# Design review: a minibinder against TusB

The target is the sulfurtransferase complex subunit TusB from Dictyoglomus.

Target sequence: MALIVIKKSPVENISKRMWEITKPGDVIILVQDGIFWAINEKSKEYLKDGVSVYTLKEDLEARGYREEDSIYSCIDYNGWVELIEKNELIIS

Starting binder sequence: MNKKVLLIVVMIADNVNRNYPGAPSEKKIKIFLSKVSSKIVDALKEVLGDEYSGFIDSIKKSSNPQELISELLEIVLEDEELREKWELLQ

Backbone model:
């Protein structure tokens, strides 16, 4: 089980590849421009069964969106700390 | 949370700089302090011990708070495990 940190928007191939390497039980956190995955319904086409996705609230709001605009659960820095504590492997 | 809290604090500071690049230092500090929750503060006290008593106050009063955050980054970079994680998260 790994924590996958996605920093780039859906338009970038590296970001698409990071979605593609996910396995059941992995966790994605969307930070920086990665939050654009969370406001685009087509991102669900990349989501595999058994993968959990979180959006960093601070980066979402900094780009002008509200929590309700995110199709994935939002977390703050406390939530990010908890994800880091639960996952020994981090892929960024 | 042990030593990982140092990494998290540095990540919060970096996030504030990235998201508010044109903001005055006072605004950046207020945003930073709003993100350093009581849970993070408690973990900092545990890791930094006596040094913590001045750290938050120094950040609040500093004319150059980035220098104080850089001191934490130095500690992170001295620890091999924390350094590797910091580099991955950049």
């Amino acid at each position: 089980m790994a924590l996958i940190v996605i920093k780039k928007s859906p338009v970038e191939n590296i970001s698409k590849r990071m979605w593609e390497i996910t396995k059941p039980g992995d966790v994605i956190i969307l930070v920086q421009d990665g939050i654009f995955w969370a406001i685009n319904e087509k991102s669900k086409e990349y989501l595999k069964d058994g993968v959990s996705v979180y959006t960093l609230k601070e980066d979402l709001e900094a780009r002008g969106y509200r929590e309700e605009d995110s199709i994935y659960s939002c977390i703050d820095y406390n939530g990010w700390v908890e994800l880091i504590e639960k996952n020994e492997l981090i892929i960024s | 949370m042990n030593k990982k809290v140092l990494l998290i604090v540095v990540m919060i500071a970096d996030n504030v700089n990235r998201n508010y690049p044109g903001a005055p230092s006072e605004k950046k500090i207020k945003i930073f302090l709003s993100k350093v929750s009581s849970k993070i503060v408690d973990a900092l006290k545990e890791v930094l011990g006596d040094e913590y008593s001045g750290f938050i106050d120094s950040i609040k009063k500093s004319s150059n708070p980035q220098e104080l955050i850089s001191e934490l980054l130095e500690i992170v970079l001295e620890d091999e495990e924390l350094r590797e994680k910091w580099e991955l998260l950049q």

All structures and binding outcomes here are computed predictions, not measurements.

## Asn19Tyr + Lys35Ile + Gln90Tyr

Predicted consequence of Asn19Tyr + Lys35Ile + Gln90Tyr: greatly weakened binding. In the parent, here the starting binder, Asn19 hydrogen-bonds to target Asp59, Lys35 forms a salt bridge with target Glu58, and Gln90 makes a backbone hydrogen bond to target Lys7. The new design cannot be placed reliably on the target. Removing polar partners from an acidic patch may be the cause, but no mutation is isolated.

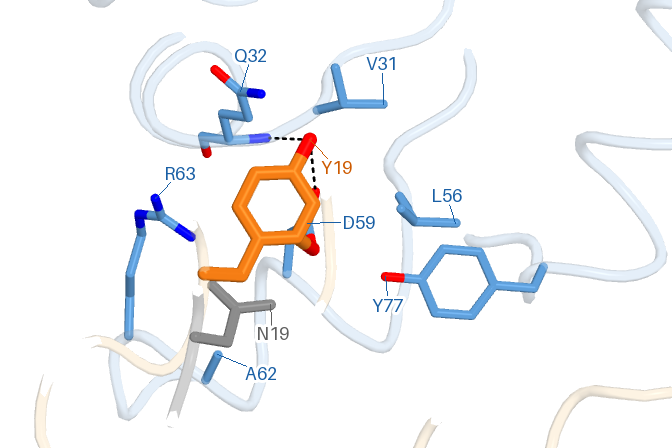
Asn19Tyr near target Asp59, Ala62 and Tyr77, with the old side chain gray, the new one orange and target residues blue. Dashes in these pictures mark polar contacts in a single prediction; the text goes by what most predictions agree on, which may be fewer bonds.

## Asp50Glu + Ser58Ala + Glu87Leu + Leu88Gln

Asp50Glu + Ser58Ala + Glu87Leu + Leu88Gln leaves the binder about equally good in the prediction. Binder positions 50, 58 and 87 make no lasting target contact before or after. Position 88, in the last helix, trades a backbone hydrogen bond to target Ser92 for contact with target Ile90, apparently an even exchange. The parent stays.

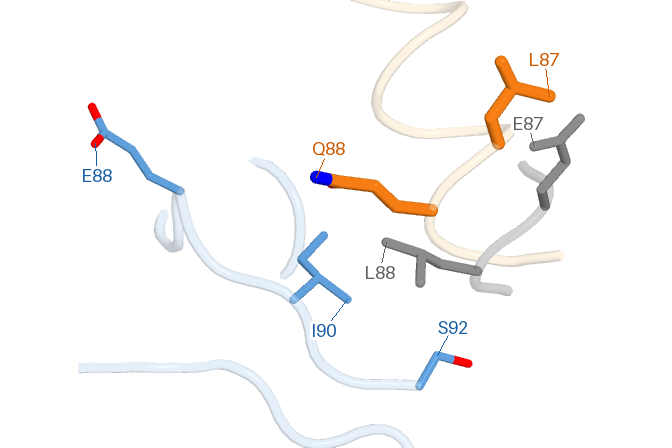
Leu88Gln and Glu87Leu near target Glu88, Ile90 and Ser92.

## Leu89Arg + Gln90Glu

Leu89Arg + Gln90Glu appears, in the model, to impair binding severely. The parent's Leu89 rests against target Val5, and both tail residues hydrogen-bond through backbone to target Lys7. No dependable pose emerges for this design, which is dropped. Arginine plausibly fits poorly beside a valine and a lysine, though Glu90 may contribute.

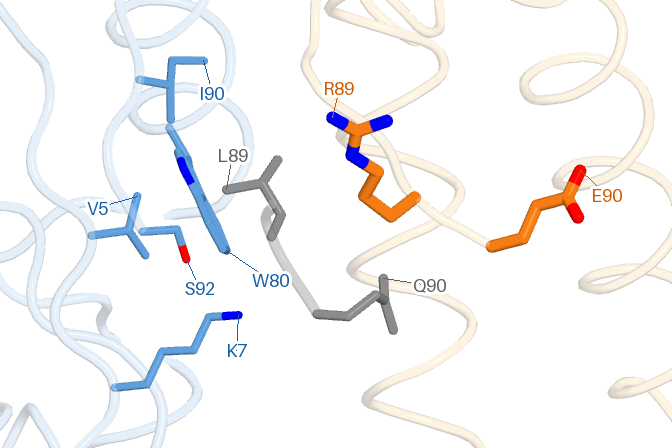
Leu89Arg and Gln90Glu laid onto the parent's pose, near target Val5, Lys7 and Trp80.

## Ile8Ala + Ala43Arg + Leu89Tyr

Computed consequence of Ile8Ala + Ala43Arg + Leu89Tyr: greatly strengthened binding. The pose shifts, and Ala8 in the binder's first helix meets target Ile84 as well as Val81, perhaps because a small side chain lets the helix settle. In the third helix, Arg43 forms a salt bridge with target Glu85 where alanine had no contact.

Binder Tyr89 keeps the backbone bond to target Lys7, lies against Lys7, Trp80 and Ile91, and hydrogen-bonds to Gln32, a mixed setting that suits a ring with a polar tip. Binder Asn2 and Lys4 gain hydrogen bonds to the target backbone, while Gln90 loses its bond. The mutations share the credit, and this design becomes the parent.

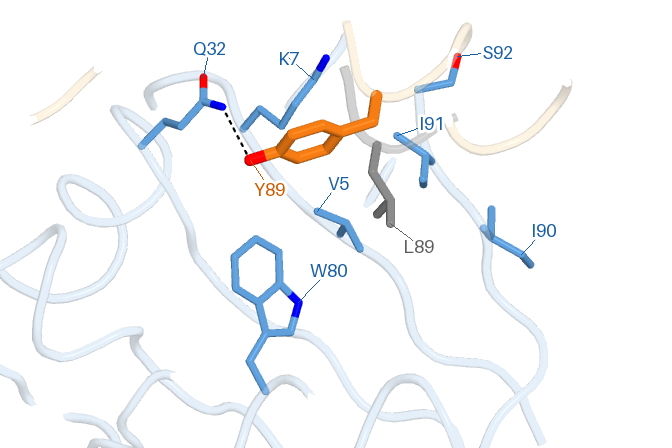
Leu89Tyr among target Val5, Lys7, Gln32, Trp80 and Ile91.

## Ala8Trp + Ile12Tyr + Lys85Asp

Ala8Trp + Ile12Tyr + Lys85Asp leaves a far weaker predicted binder. Trp8 extends to target Tyr77 and Trp80, but Tyr12 loses isoleucine's contact with Trp80, and binder Asn15 and Val16 no longer nestle against Tyr77. The large rings may prop the first helix away. Asp85 also gives up lysine's hydrogen bond to the backbone of target Leu89. The parent is kept.

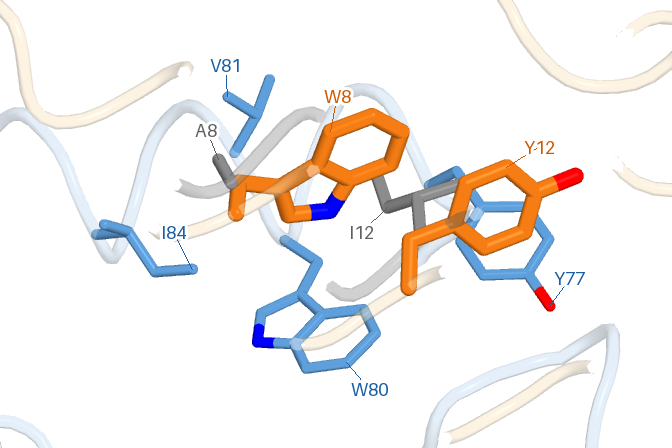
Ala8Trp and Ile12Tyr facing target Tyr77, Trp80, Val81 and Ile84.

## Ala8Gly

Ala8Gly appears to have little effect on predicted binding. Glycine only grazes target Val81 and Ile84, while binder Ile12 picks up contact with Val81. Alanine's methyl group therefore seems dispensable, but the parent retains it.

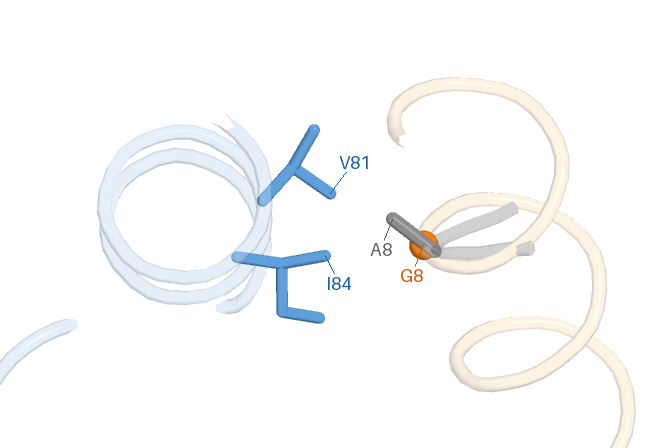
Ala8Gly beside target Val81 and Ile84.

## Asn2Glu + Val5Tyr + Ala8Pro + Met11Asn

Modelled consequence of Asn2Glu + Val5Tyr + Ala8Pro + Met11Asn: much weaker binding. The pose moves, Tyr5 lies across target Val81, Ile84 and Glu85, and Asn11 hydrogen-bonds to target Gln32, Asp59 and Tyr77. However, methionine's contact with target Ile84 goes, as does Asn2's bond to the backbone of target Glu85. Proline may also distort the first helix. The parent stands.

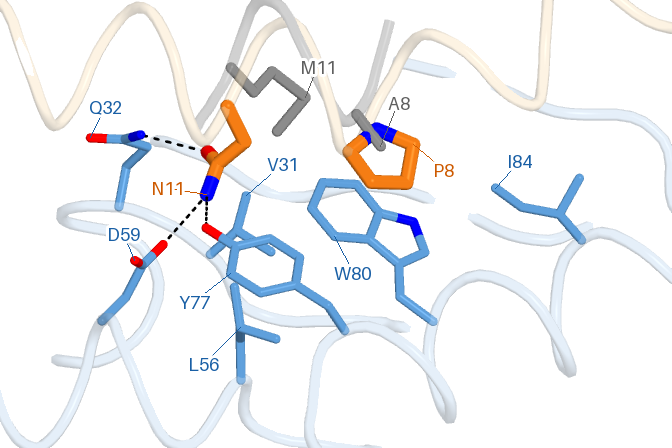
Met11Asn and Ala8Pro, with the old binder laid onto the new pose, near target Gln32, Asp59, Tyr77, Trp80 and Ile84.

## Ala8Arg + Ile40Val + Arg43Tyr + Leu88Phe

Ala8Arg + Ile40Val + Arg43Tyr + Leu88Phe leaves the binder far weaker by prediction, and its position on the target is uncertain. Arg8 puts a long, charged side chain where alanine meets target Val81 and Ile84, and Tyr43 cannot form the salt bridge to target Glu85. Either could explain the loss, although the parent's Ile40 and Leu88 also touch the target. Nothing is carried forward.

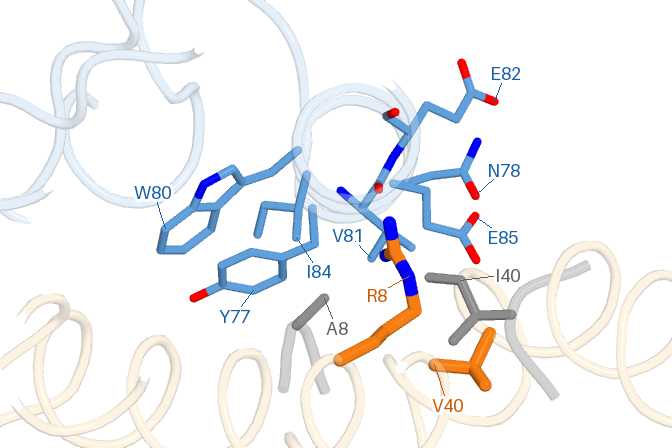
Ala8Arg and Ile40Val laid onto the parent's pose, near target Asn78, Val81 and Ile84.

## Val16Ile

Val16Ile appears to improve computed binding. Both side chains sit in the first helix against target Tyr77, and the extra carbon probably covers that ring better. Binder Val36 now touches Tyr77 too, and binder Lys35 gains contact with target Glu58 and a backbone bond to target Asn78, while Ser37 loses a bond to Asn78. Ile16 joins the parent.

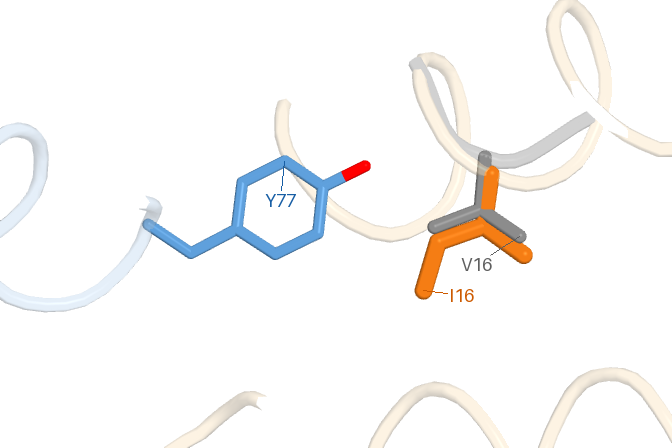
Val16Ile against target Tyr77.

## Asn2Asp + Lys85Leu

Expected consequence of Asn2Asp + Lys85Leu: preserved binding. Binder Asp2 loses the hydrogen bond to the backbone of target Glu85. Binder Leu85 still touches target Leu89 but lacks lysine's bond to its backbone. Neither bond seems essential, and the parent is unchanged.

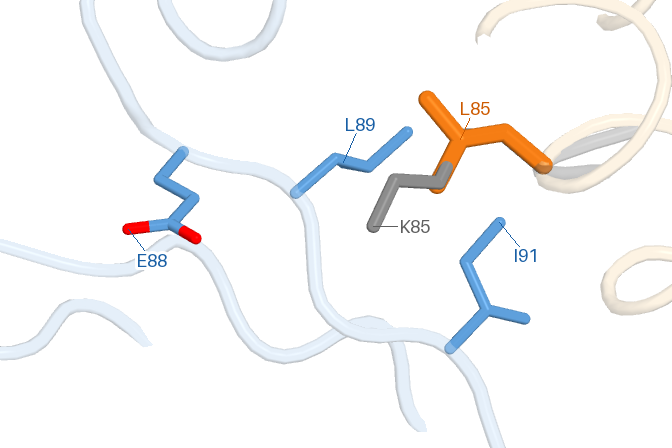
Lys85Leu near target Glu88, Leu89 and Ile91.

## Asp14Asn

Asp14Asn leaves an equally good binder in the model. Binder Asp14 merely brushes target Gln32 and asparagine makes no lasting contact, so the charge here seems unimportant. The parent keeps Asp14.

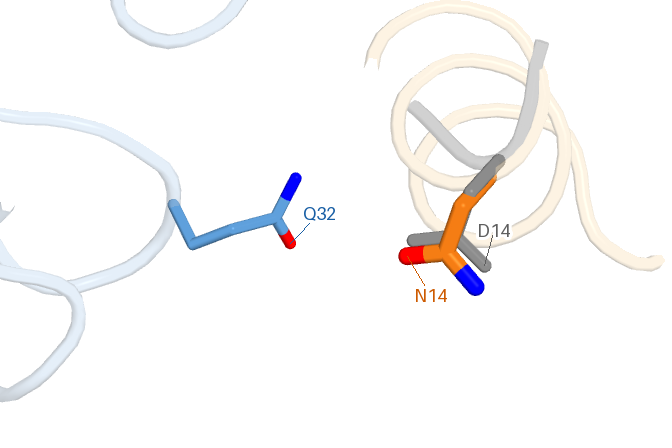
Asp14Asn near target Gln32.

## Glu67Thr + Leu88Gln

Glu67Thr + Leu88Gln appears to improve predicted binding. Binder position 67 stays clear of the target. Gln88 exchanges leucine's contacts with target Lys7 and Ile91 for a hydrogen bond to the backbone of the terminal Ser92, a natural partner for an amide. Binder Tyr89 gains target Val5 and Ser92 but leaves Ile91, and binder Lys85 releases target Leu89.

The rearranged tail is the likelier cause, though Leu88Gln is not isolated and was part of a neutral set on the starting binder. Both mutations enter the parent.

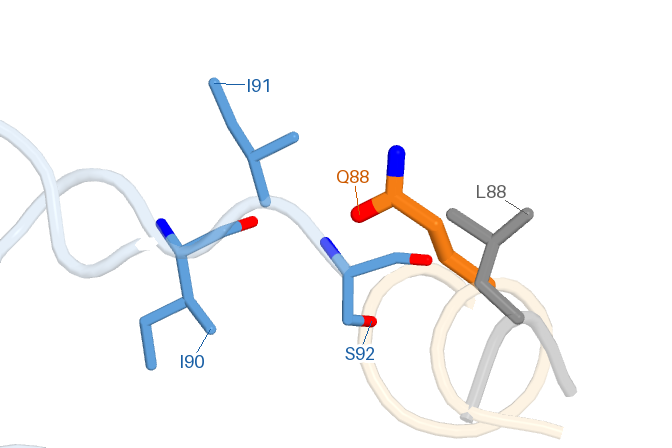
Leu88Gln beside target Ile90, Ile91 and Ser92.

## Lys85Glu

Predicted consequence of Lys85Glu: essentially unchanged binding. Either binder residue leans on target Ile90, presumably through its aliphatic stem, so reversing the charge matters little. Binder Lys4 gains a bond to the backbone of target Glu88, while Tyr89 loses its backbone bond to target Ser92. The parent stays.

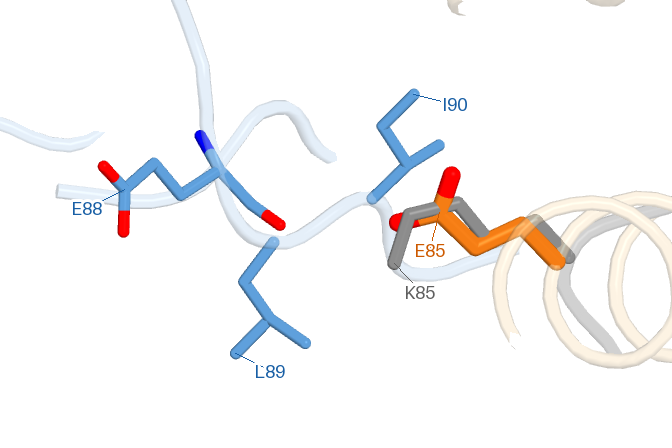
Lys85Glu near target Glu88, Leu89 and Ile90.

## Ile75Val + Tyr89Phe

Ile75Val + Tyr89Phe leaves a weaker binder by computation. Phe89 keeps the contacts with target Val5, Lys7, Trp80 and Ser92 but has no hydroxyl to bond with target Gln32. That is the probable cause, although Val75, away from the interface, could affect the binder's fold. The parent keeps its tyrosine.

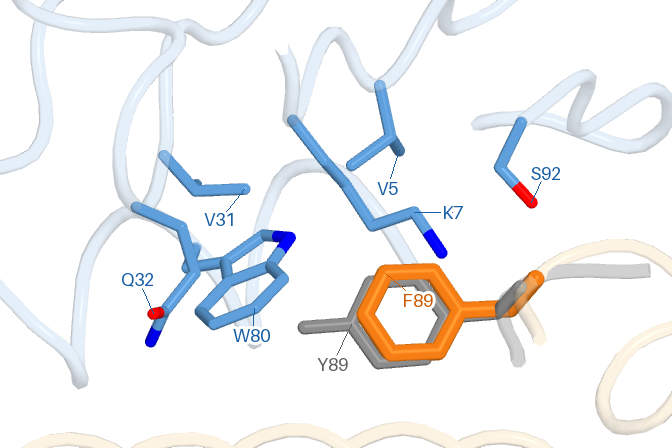
Tyr89Phe among target Val5, Lys7, Gln32, Trp80 and Ser92.

## Val5Ile + Asn15Ala + Asp50Glu

Val5Ile + Asn15Ala + Asp50Glu appears to impair modelled binding severely. The parent's Asn15, in the first helix, hydrogen-bonds to target Asp59 and Tyr77. Alanine manages only a backbone bond to target Gln32, and the binder's tail loses bonds to target Ser92. Ile5 makes fuller contact with target Val81 and Glu85, and position 50 makes none, so Asn15Ala is the main suspect. The design is set aside.

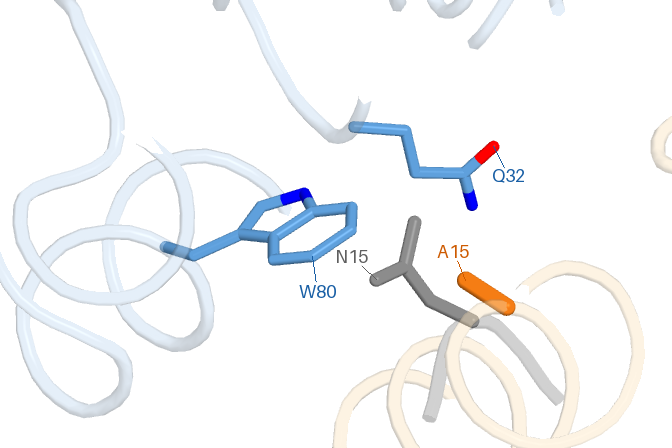
Asn15Ala, with the old binder laid onto the new pose, near target Gln32 and Trp80.

## Ile40Val + Glu81Lys

Computed consequence of Ile40Val + Glu81Lys: preserved binding. Binder Val40 keeps target Val81 but no longer reaches target Asn78. Lys81 removes a like-charge approach to target Glu88 without forming a salt bridge, and binder Gln88 loses target Ser92. These changes may offset each other, and the parent remains.

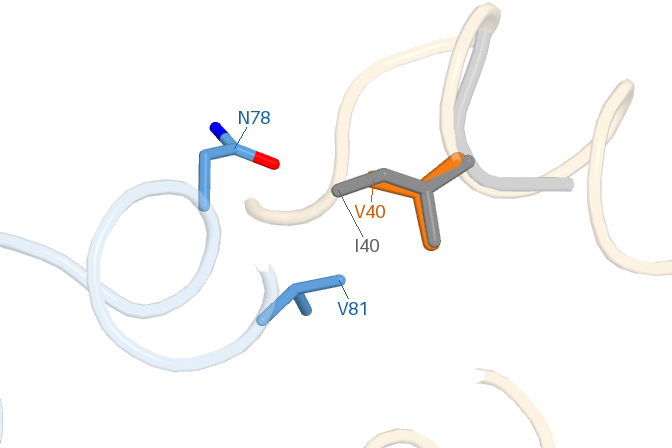
Ile40Val beside target Asn78 and Val81.

## Val5Ile + Ile40Val + Pro65Trp + Lys85Glu

Val5Ile + Ile40Val + Pro65Trp + Lys85Glu leaves a stronger predicted binder. Ile5 only skims target Val81 and Glu85, Val40 keeps target Val81, Trp65 is off the interface, and binder Glu85 still touches target Ile90. Binder Lys4 gains a hydrogen bond to the backbone of target Glu88, and Ser37 regains one to target Asn78. Since Lys85Glu alone adds that Lys4 bond without benefit, the contacts do not clearly explain the gain. The whole set passes into the parent.

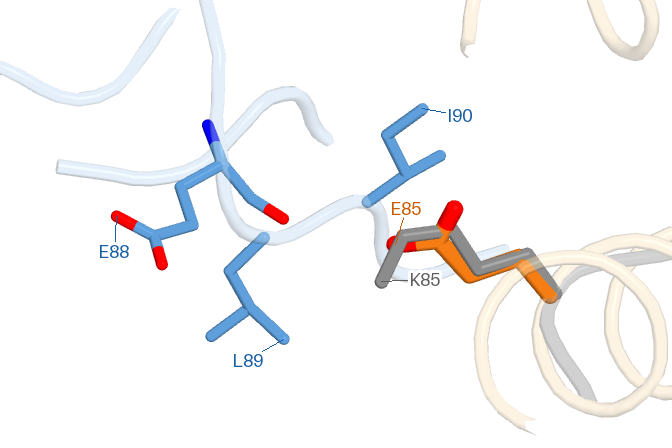
Lys85Glu beside target Glu88, Leu89 and Ile90.

## Asn2Arg + Asn15Ala + Glu78Ala + Glu85Gln

Asn2Arg + Asn15Ala + Glu78Ala + Glu85Gln appears to cut predicted binding sharply. Binder Ala15 loses the bonds to target Asp59 and Tyr77, Arg2 leaves target Glu85, and Gln85 leaves target Ile90. Position 78 has no contact either way. Another large loss with Asn15Ala strengthens the case for asparagine without isolating it. The parent is retained.

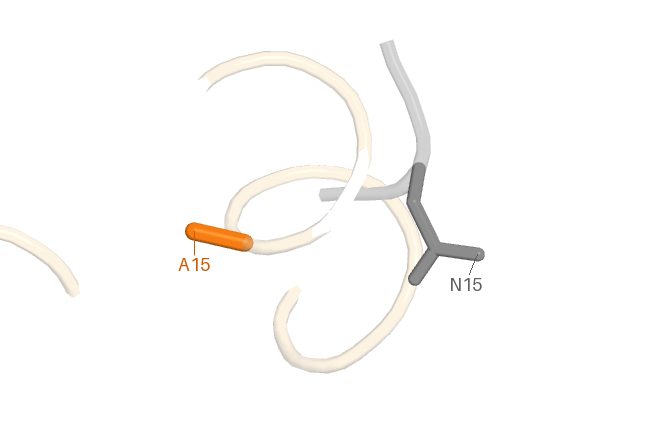
Asn15Ala, with the old binder laid onto the new pose and no target residue close enough to draw.

## Val9Phe

Expected consequence of Val9Phe: little change in binding. Neither side chain at this first-helix position engages the target, and closer contacts from binder Ile5 and Val40 bring no evident benefit. The parent keeps Val9.

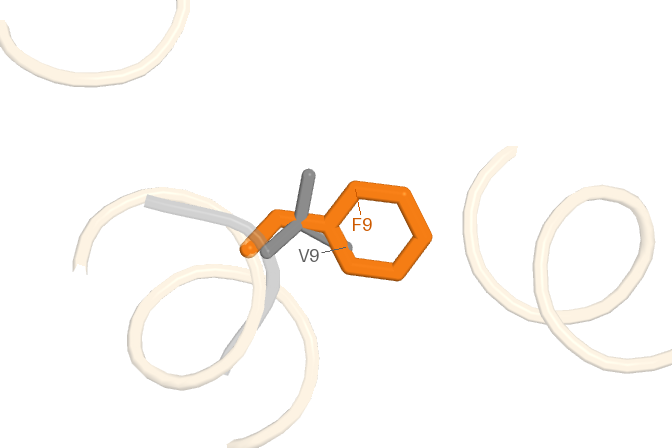
Val9Phe, with no target residue close enough to draw.

## The resulting design

The best design carries Val5Ile + Ile8Ala + Val16Ile + Ile40Val + Ala43Arg + Pro65Trp + Glu67Thr + Lys85Glu + Leu88Gln + Leu89Tyr. It is predicted to bind far better than the starting binder, with a confidently modelled interface.

Final binder sequence: MNKKILLAVVMIADNINRNYPGAPSEKKIKIFLSKVSSKVVDRLKEVLGDEYSGFIDSIKKSSNWQTLISELLEIVLEDEELREEWEQYQ

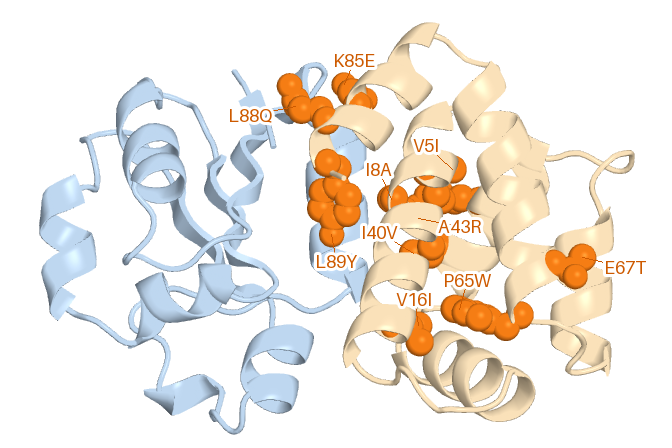
The whole final complex, target pale blue and binder pale orange, with side chains that differ from the start as orange spheres.

## What the predictions favor against TusB

The target helix bearing Tyr77, Trp80, Val81 and Ile84 favors a close, nonpolar fit. That means a small residue at binder position 8, with Met11, Ile12 and Ile16 alongside and valine or isoleucine at 40. Val16Ile is the only improvement isolated to one mutation. Designs with tryptophan, proline or arginine at 8 all score far worse, though always with other mutations present.

Around this patch, the predictions favor polar partners. Binder Asn15 bonds to target Asp59 and Tyr77, Asn19 to Asp59, and Ser37 to Asn78, while Lys35 lies by target Glu58 and Arg43 pairs with target Glu85. Replacing Asn15 with alanine looks especially risky.

At the binder's tail, they favor Tyr89, whose ring meets target Val5, Lys7 and Trp80 and whose hydroxyl reaches Gln32, with Gln88 beside target Ser92. Designs with arginine or phenylalanine at 89 fare worse. Binder positions 9, 14 and 85 tolerate some variation, and extra contacts do not appear to compensate for crowding the first helix or removing its hydrogen bonds to target Asp59 and Tyr77.